Client: Here is the target, a TIGR02647 family protein from Spongiibacter, or possibly one domain of it: MRMSDSILQEIRVLSQFNPASGLEGIKVHHDADPALIAATERLFSKGIISRIDGGYLTDAGIELMRHLDSLTTVLGTHMESASLH

And here is the starting nanobody, numbered sequentially along its chain: QVQLQESGGGLVQAGGSLRLSCAASGRTDSIRAMGWFRQAPGKEREFVATIFKFSGITYYTDSVKGRFTISRDNAKNTVYLQMNSLKPDDTAVYYCAAAHDFRGGVDDPDEWDYWGQGTQVTVSS

The predicted pose of the binder on its target:
């Protein structure tokens, strides 16, 4: 699967959330990168975040973040397990 | 502060078309969405359509889908509502609205920070 730039920008927004703390929200400021602002709006329209400029993850957003965490965990595991004897 | 000015209302026969305009002025750089509500006599103000500033994503109330199109000209800070196949039930005062932020649904008038004065649309049978 080829990942579009719009998907990558939505992942960038999601990456700003702290998965360990439900009390921390985000805000993508009006002077941020326009592509990042547009991605934030798309996440809001998809019901993933609570506000047009960020806010908190919704229940759907929390579930999506679990998948992202799983992906990044696997992708972060490599080099040391391949060491030679 | 943001000011909104509607134009383009009027009298039209059923089946006809109108195009409403809403120009925003003032401190518009933090506006995330602009949209339209309408209010018929004796009824509550009702959501019609919105467009998000950066993504261009649009939302419409069900009764206008396929007939109305919202669009925007970013250079002029202006949104348009193209209204086709107009019906007598579309008769109302149409209000332009703008918002910095939403905590709930886009169809809730309390979520919108700025309002125009309204423009009358009358659709005769």
């Amino acid at each position: 699967m080829r990942m579009s730039d719009s998907i990558l920008q939505e992942i960038r927004v999601l990456s700003q959330f702290n998965p360990a703390s439900g009390l921390e929200g985000i805000k993508v400021h009006h002077d941020a990168d326009p592509a990042l602002i547009a991605a934030t709006e798309r996440l809001f329209s998809k019901g993933i975040i609570s506000r047009i400029d960020g806010g908190y993850l919704t229940d759907a957003g929390i579930e999506l973040m679990r998948h992202l965490d799983s992906l990044t965990t696997v992708l972060g595991t490599h080099m040391e397990s391949a060491s030679l004897h | 502060q943001v000011q909104l000015q509607e134009s383009g209302g009027g009298l039209v026969q059923a089946g006809g078309s109108l195009r409403l305009s809403c120009a925003a002025s003032g401190r518009t750089d933090s506006i995330r969405a602009m949209g339209w509500f309408r209010q018929a006599p004796g009824k509550e103000r009702e959501f019609v359509a919105t467009i998000f500033k950066f993504s261009g994503i649009t939302y419409y109330t069900d009764s206008v889908k396929g007939r109305f199109t919202i669009s925007r000209d970013n250079a002029k800070n202006t949104v348009y509502l193209q209204m086709n196949s107009l019906k007598p039930d579309d008769t109302a005062v149409y209000y332009c609205a703008a918002a910095h932020d939403f905590r709930g649904g886009v169809d809730d008038p309390d979520e919108w920070d700025y309002w125009g004065q309204g423009t009358q649309v009358t659709v005769s049978s």

Where do they meet?

Consultant: The target offers a helical face, including P34, I37, A38, E41, R42, F44 and S45, flanked by loops carrying V28 to H30 and S50 to D53. The binder's CDR2 lies against the helical face, while CDR1 and CDR3 reach the loops. Every structure and binding effect here is computed rather than measured. Each variant is built on, and compared with, the best design so far, called the template.

Client: Is it true that R32N with F54K would leave binding unaffected?

Consultant: No, predicted binding drops. In CDR1, R32 hydrogen-bonds to the target's V28 backbone and rests against its I52 and D53. In CDR2, F54 covers the target's P34, I37, A38 and E41. Asparagine has less reach and lysine suits a largely nonpolar patch poorly, so either could be responsible. The variant has no reliable pose from which to read new contacts.

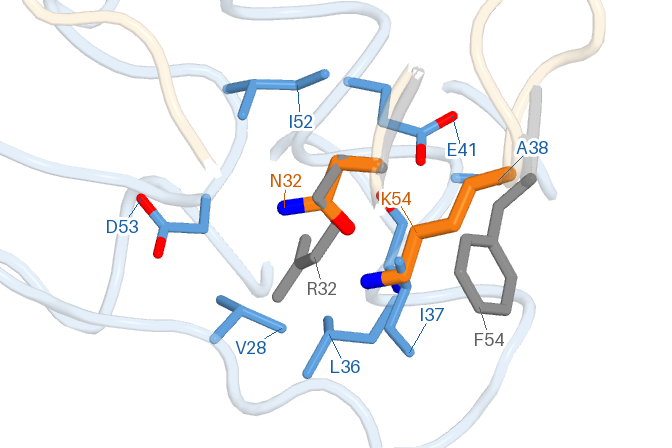
R32N and F54K laid onto the template's pose near target V28, I37, E41 and I52, with old side chains gray, new ones orange and target residues blue. Each close-up shows one of several predicted models, with close polar atoms joined by dashes; the discussion ignores those that don't recur across predictions.

Client: Does combining Y59A, R103Y and V106P make a better binder?

Consultant: No, a worse one by prediction, with no convincing placement. Alanine cannot keep Y59's hydrogen bond to the target's S45 backbone. In CDR3, replacing R103 removes a positive charge near the target's R51, while proline constrains the loop where V106 grazes the target's F44. Their effects cannot be separated.

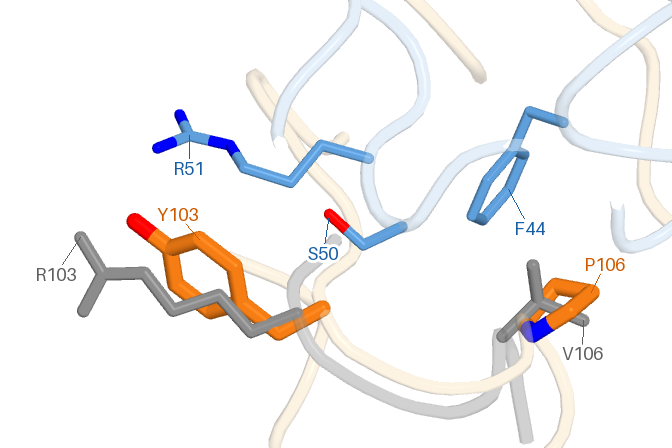
R103Y and V106P with target F44, S50 and R51.

Client: Up, down or flat: how does F52N affect binding?

Consultant: Down, in the model. The binder's F52, in CDR2, sits against the target's E41, F44 and I52. With asparagine there, the complex is no longer confidently predicted. This lone substitution suggests that the hydrophobic pair F44 and I52 needs a sizeable nonpolar partner.

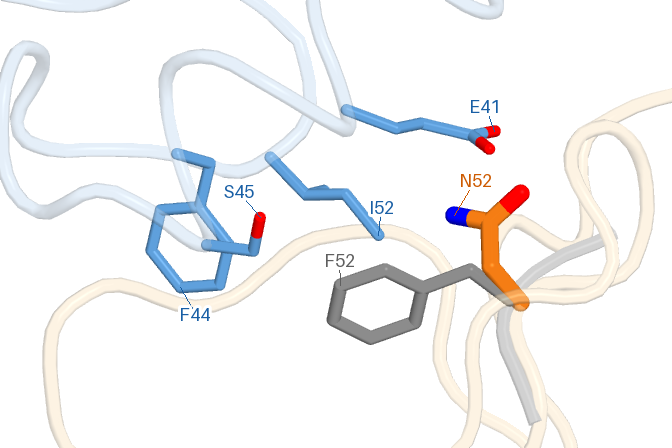
F52N laid onto the template's pose beside target E41, F44, S45 and I52.

Client: Tell me if F54L with F102M compromises binding.

Consultant: Yes, predicted binding suffers and the pose becomes uncertain. F54 covers the target's helix, and F102 in CDR3 meets the target's F44 and I52. Both replacements are hydrophobic, so shape may matter at one or both positions.

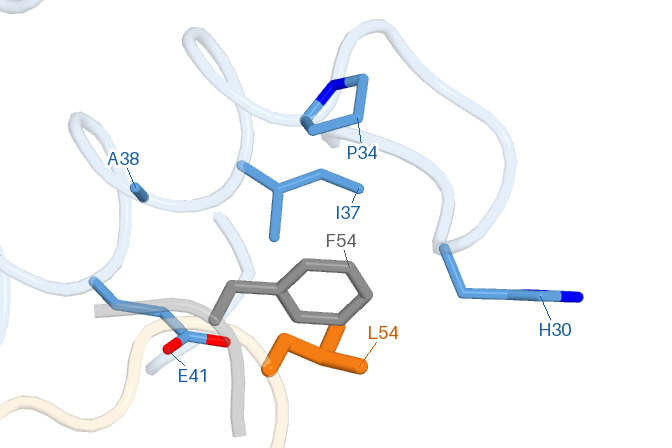
F54L with target P34, I37, A38 and E41.

Client: Would D29G with F54E leave binding unchanged?

Consultant: No, it is expected to fall, and no dependable pose emerges. D29 in CDR1 only brushes the target's H30. F54E is the likelier culprit, since it swaps a well-packed ring for a negative charge beside the target's E41, though it is not tested alone.

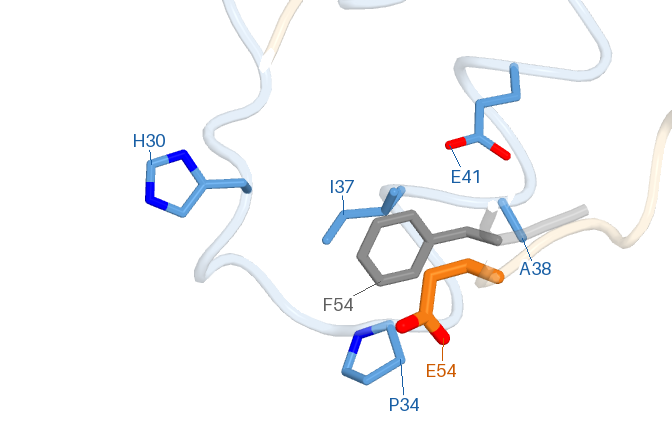
F54E with target P34, I37, A38 and E41.

Client: Does F54R with Y59Q improve the binder?

Consultant: No, it is predicted to be worse. Arginine might seem a natural partner for the target's E41, but it sacrifices the ring covering P34, I37 and A38. Glutamine also alters Y59's contact with the target's S45. Without a trustworthy pose, nothing shows either side chain compensating.

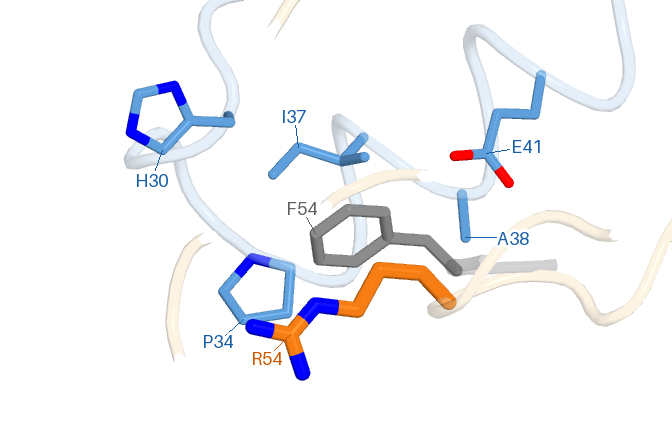
F54R with target P34, I37, A38 and E41.

Client: Up, down or flat for D101S?

Consultant: Up, and by a large predicted margin. D101 in CDR3 forms a salt bridge with the target's R51 but also lies close to its negatively charged D53. Serine gives up the bridge and hydrogen-bonds to D53, while the binder's R32 stops packing against that residue. Replacing repulsion with a hydrogen bond apparently outweighs the losses. This variant becomes the template.

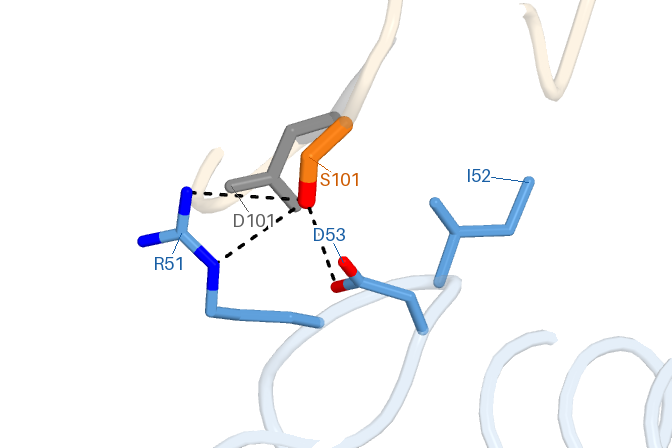
D101S with target R51, I52 and D53.

Client: Tell me whether S55Q with Y59F harms binding.

Consultant: Yes, severely, according to the prediction, which finds no clear binding position. S55 in CDR2 nestles against the target's A38 and E41, hydrogen-bonding to E41 through both backbone and side chain. Glutamine may be too long for that space. Y59 now only skims the target's S45, making it the weaker suspect.

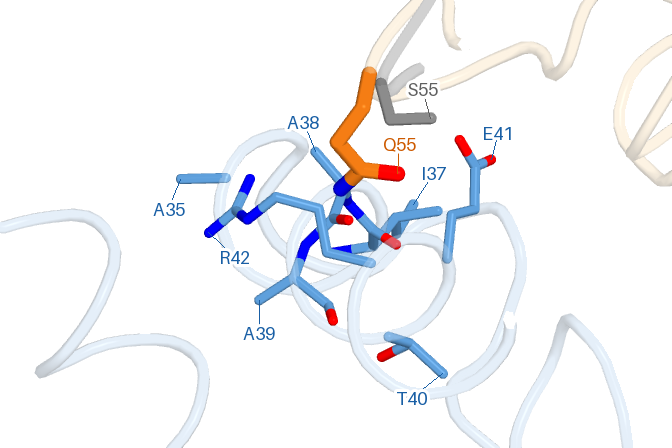
S55Q laid onto the template's pose near target A38, E41 and R42.

Client: Is it true that S30Y, R32K and G56R together would make no difference?

Consultant: No, computed binding drops sharply and the pose is unresolved. The binder's S30 and R32 both lie against the target's H30, and G56 just reaches its E41. Lysine keeps the charge but may not reproduce R32's hydrogen bond to the target's V28. The other substitutions add considerable bulk, so the cause is ambiguous.

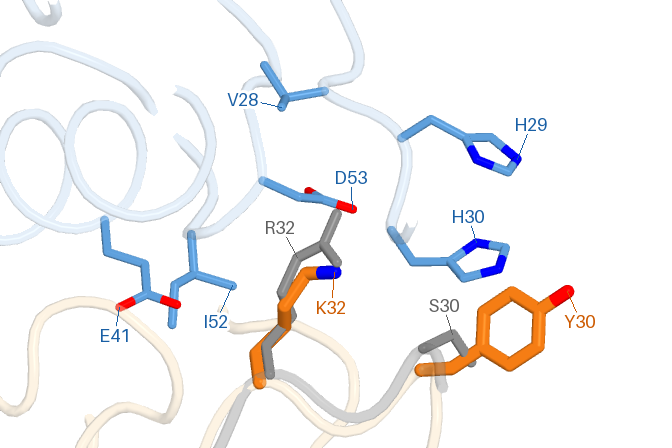
R32K and S30Y with target V28, H30, I52 and D53.

Client: Does D29S make a better binder?

Consultant: No, it is predicted to be about the same. D29 rests on the target's H30 in this template, whereas serine hardly reaches it. That contact seems dispensable, and the template stays.

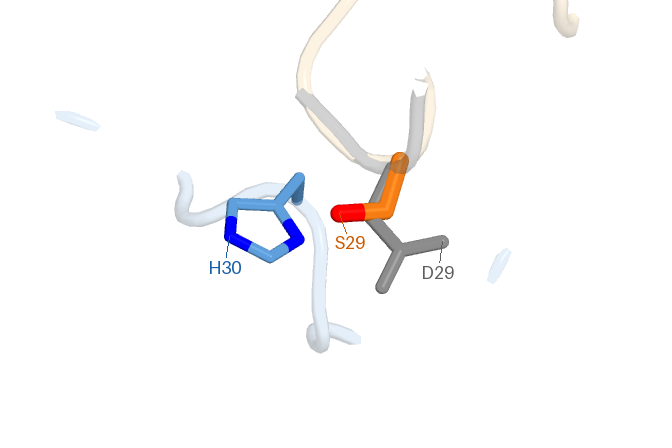
D29S with target H30.

Client: Which way does R32S move binding: up, down or flat?

Consultant: Far down, by prediction, leaving no credible pose. R32 hydrogen-bonds to the target's V28 backbone and lies against its H30 and I52, linking both target loops. Serine is presumably too short to do that. Here a single substitution shows the arginine's importance.

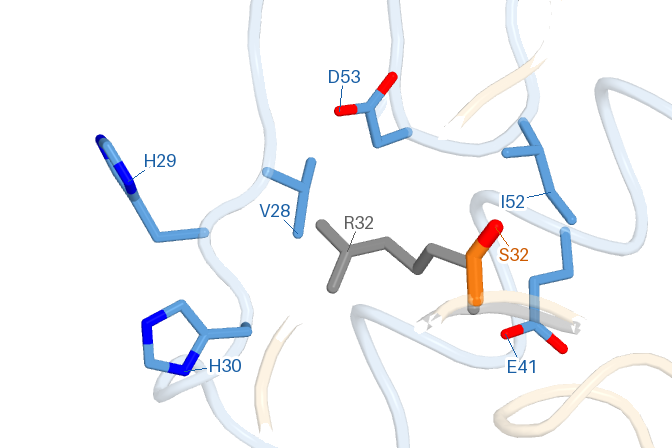
R32S laid onto the template's pose near target V28, H30 and I52.

Client: Tell me if S30I, F54Y and S55D together compromise binding.

Consultant: Yes, modelled binding is much weaker, and the placement is unreliable. Isoleucine adds bulk beside the target's H30, and tyrosine retains the ring over its helix. Aspartate puts a negative charge where S55 hydrogen-bonds to the target's E41. That repulsion is a plausible cause, though not isolated.

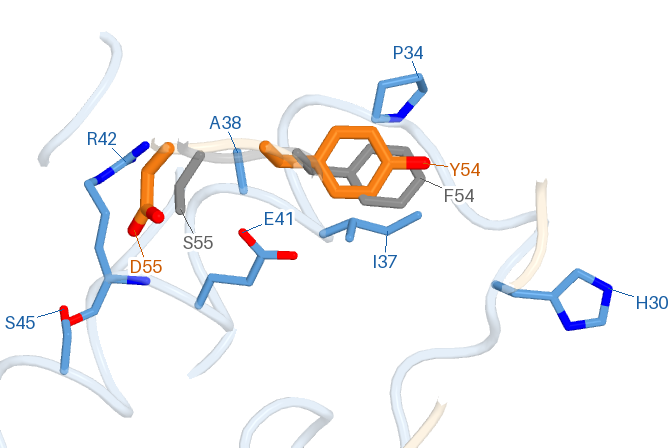
F54Y and S55D with target I37, A38, E41 and R42.

Client: Would D29Y with I57T leave binding as it is?

Consultant: No, a large drop is predicted, although the binder still docks. Y29 rests on the target's H30 just as aspartate does. In CDR2, I57 packs against the target's R42 and S45, but the smaller, more polar threonine scarcely reaches them. The binder's Y59 gains contact with S45, evidently without making up the loss. The contacts point toward I57T, without clearing D29Y.

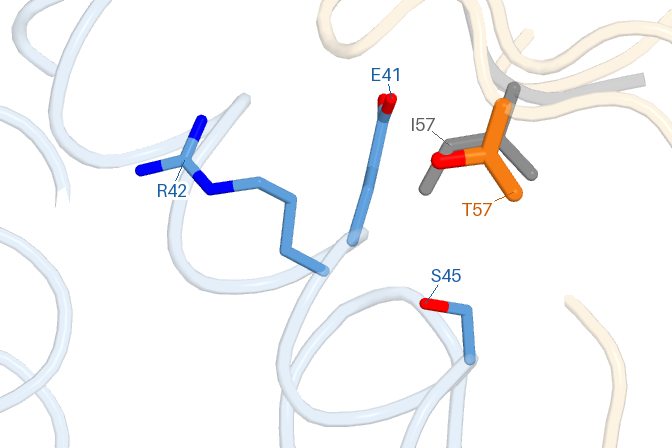
I57T with target E41, R42 and S45.

Client: Do D29G, K53R and F54Y together make a better binder?

Consultant: No, predicted binding is essentially unchanged, so the template stays. G29 loosens contact with the target's H30, and R53, like K53, only grazes the target's E41. Y54 keeps phenylalanine's packing on the helix and its backbone hydrogen bond to E41. Both D29G and F54Y thus appear tolerable, strengthening the earlier suspicion of F54E and S55D.

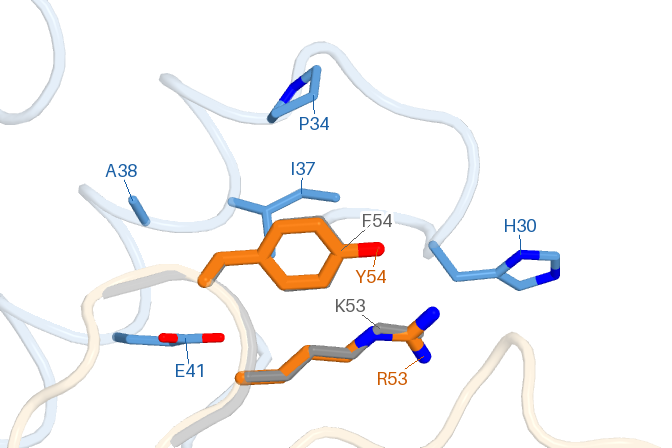
F54Y and K53R with target P34, I37, A38 and E41.

Client: Up, down or flat for F102I with D113K?

Consultant: Up, in the prediction. F102 packs against the target's F44 and I52. Isoleucine keeps the F44 contact and forms a backbone-to-backbone hydrogen bond with I52, perhaps because a smaller side chain lets CDR3 settle closer. Meanwhile, the binder's F54 loses its packing against E41. Position 113 has no persistent target contact with either residue, but its charge reversal could still contribute. Both substitutions enter the template.

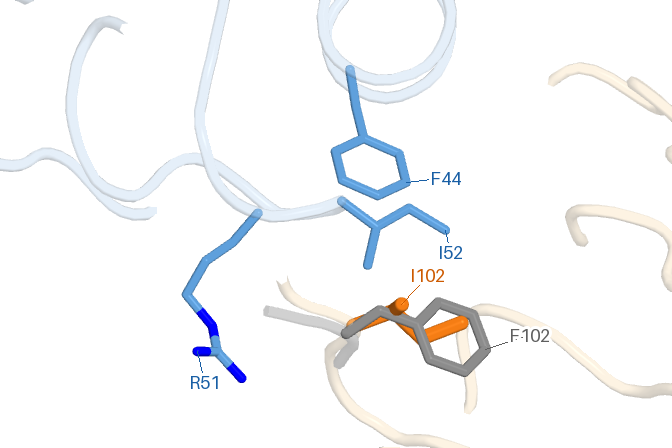
F102I with target F44, R51 and I52.

Client: Tell me whether F54W with S55K weakens binding.

Consultant: Yes, greatly, in the model, which cannot place the binder with confidence. Tryptophan enlarges the ring over the target's P34, I37 and A38. Lysine could attract the target's E41, but replaces the compact serine that hydrogen-bonds to it. Crowding at either position could explain this.

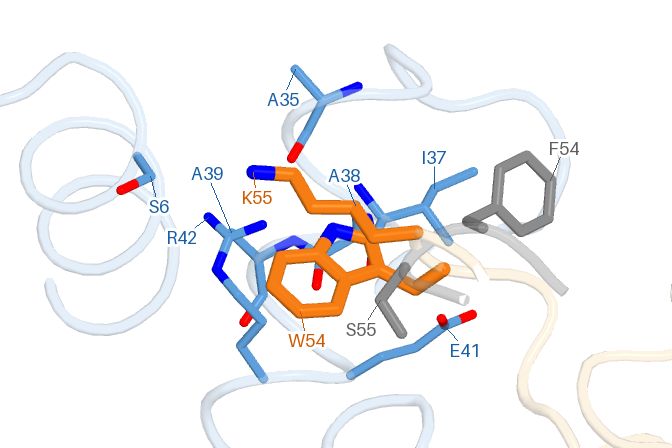
F54W and S55K laid onto the template's pose near target I37, A38, E41 and R42.

Client: Is it true that S30I, F54Y and H100S together would leave binding unaffected?

Consultant: No, predicted binding rises. I30 lies against the target's H30, as serine does. Y54 keeps the helix contacts and restores packing against E41, while the binder's R32 gains contact with the target's I37. In CDR3, S100 touches the target's I52 and D53 as lightly as H100 does. No single substitution can take the credit, and all three are kept. S30I and F54Y also belong to the much weaker variant containing S55D, which further implicates that aspartate, although the templates differ.

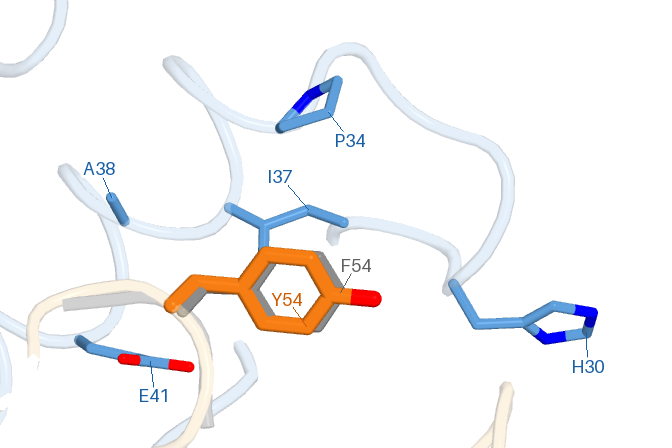
F54Y with target P34, I37, A38 and E41.

Client: Which design comes out best overall?

Consultant: That last variant, carrying S30I, F54Y, H100S, D101S, F102I and D113K. It has a confidently modelled interface and is predicted to bind far better than the starting nanobody: QVQLQESGGGLVQAGGSLRLSCAASGRTDIIRAMGWFRQAPGKEREFVATIFKYSGITYYTDSVKGRFTISRDNAKNTVYLQMNSLKPDDTAVYYCAAASSIRGGVDDPDEWKYWGQGTQVTVSS

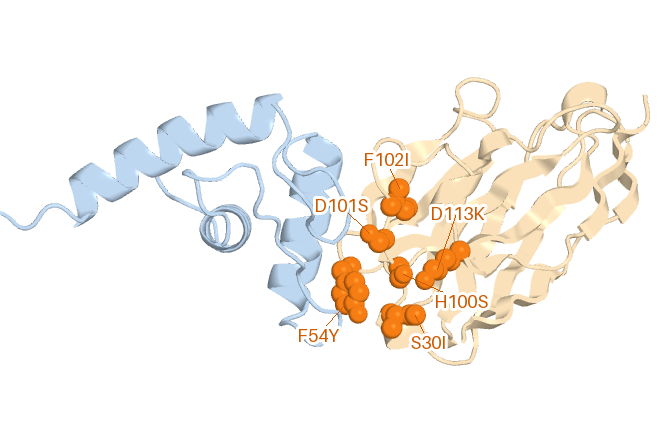
The whole final complex, with the target pale blue, the binder pale orange and side chains that differ from the start shown as orange spheres.

Client: So what does this target want from a binder?

Consultant: Along its helical face, the predictions favor nonpolar cover and a close fit. That means the binder's F52 against the target's F44 and I52, phenylalanine or tyrosine at 54 over P34, I37 and A38, a small hydrogen-bonding serine at 55 beside E41, and probably isoleucine at 57 against R42 and S45.

At the target's loops, they favor the binder's long R32 reaching the V28 backbone, and a neutral serine at 101, which in the final model hydrogen-bonds to both R51 and D53. The binder's I102 and G104 pair with the target's backbone at I52 and S50, and its E111 supplies a salt bridge to R51. Binder position 29 seems to tolerate small residues.

The predictions argue against shortening R32, putting a small polar residue at 52, or placing an acid at 101 beside the target's D53. Less certainly, because those substitutions come in combinations, they discourage charge at 54, bulk or negative charge at 55, and a smaller side chain at 57.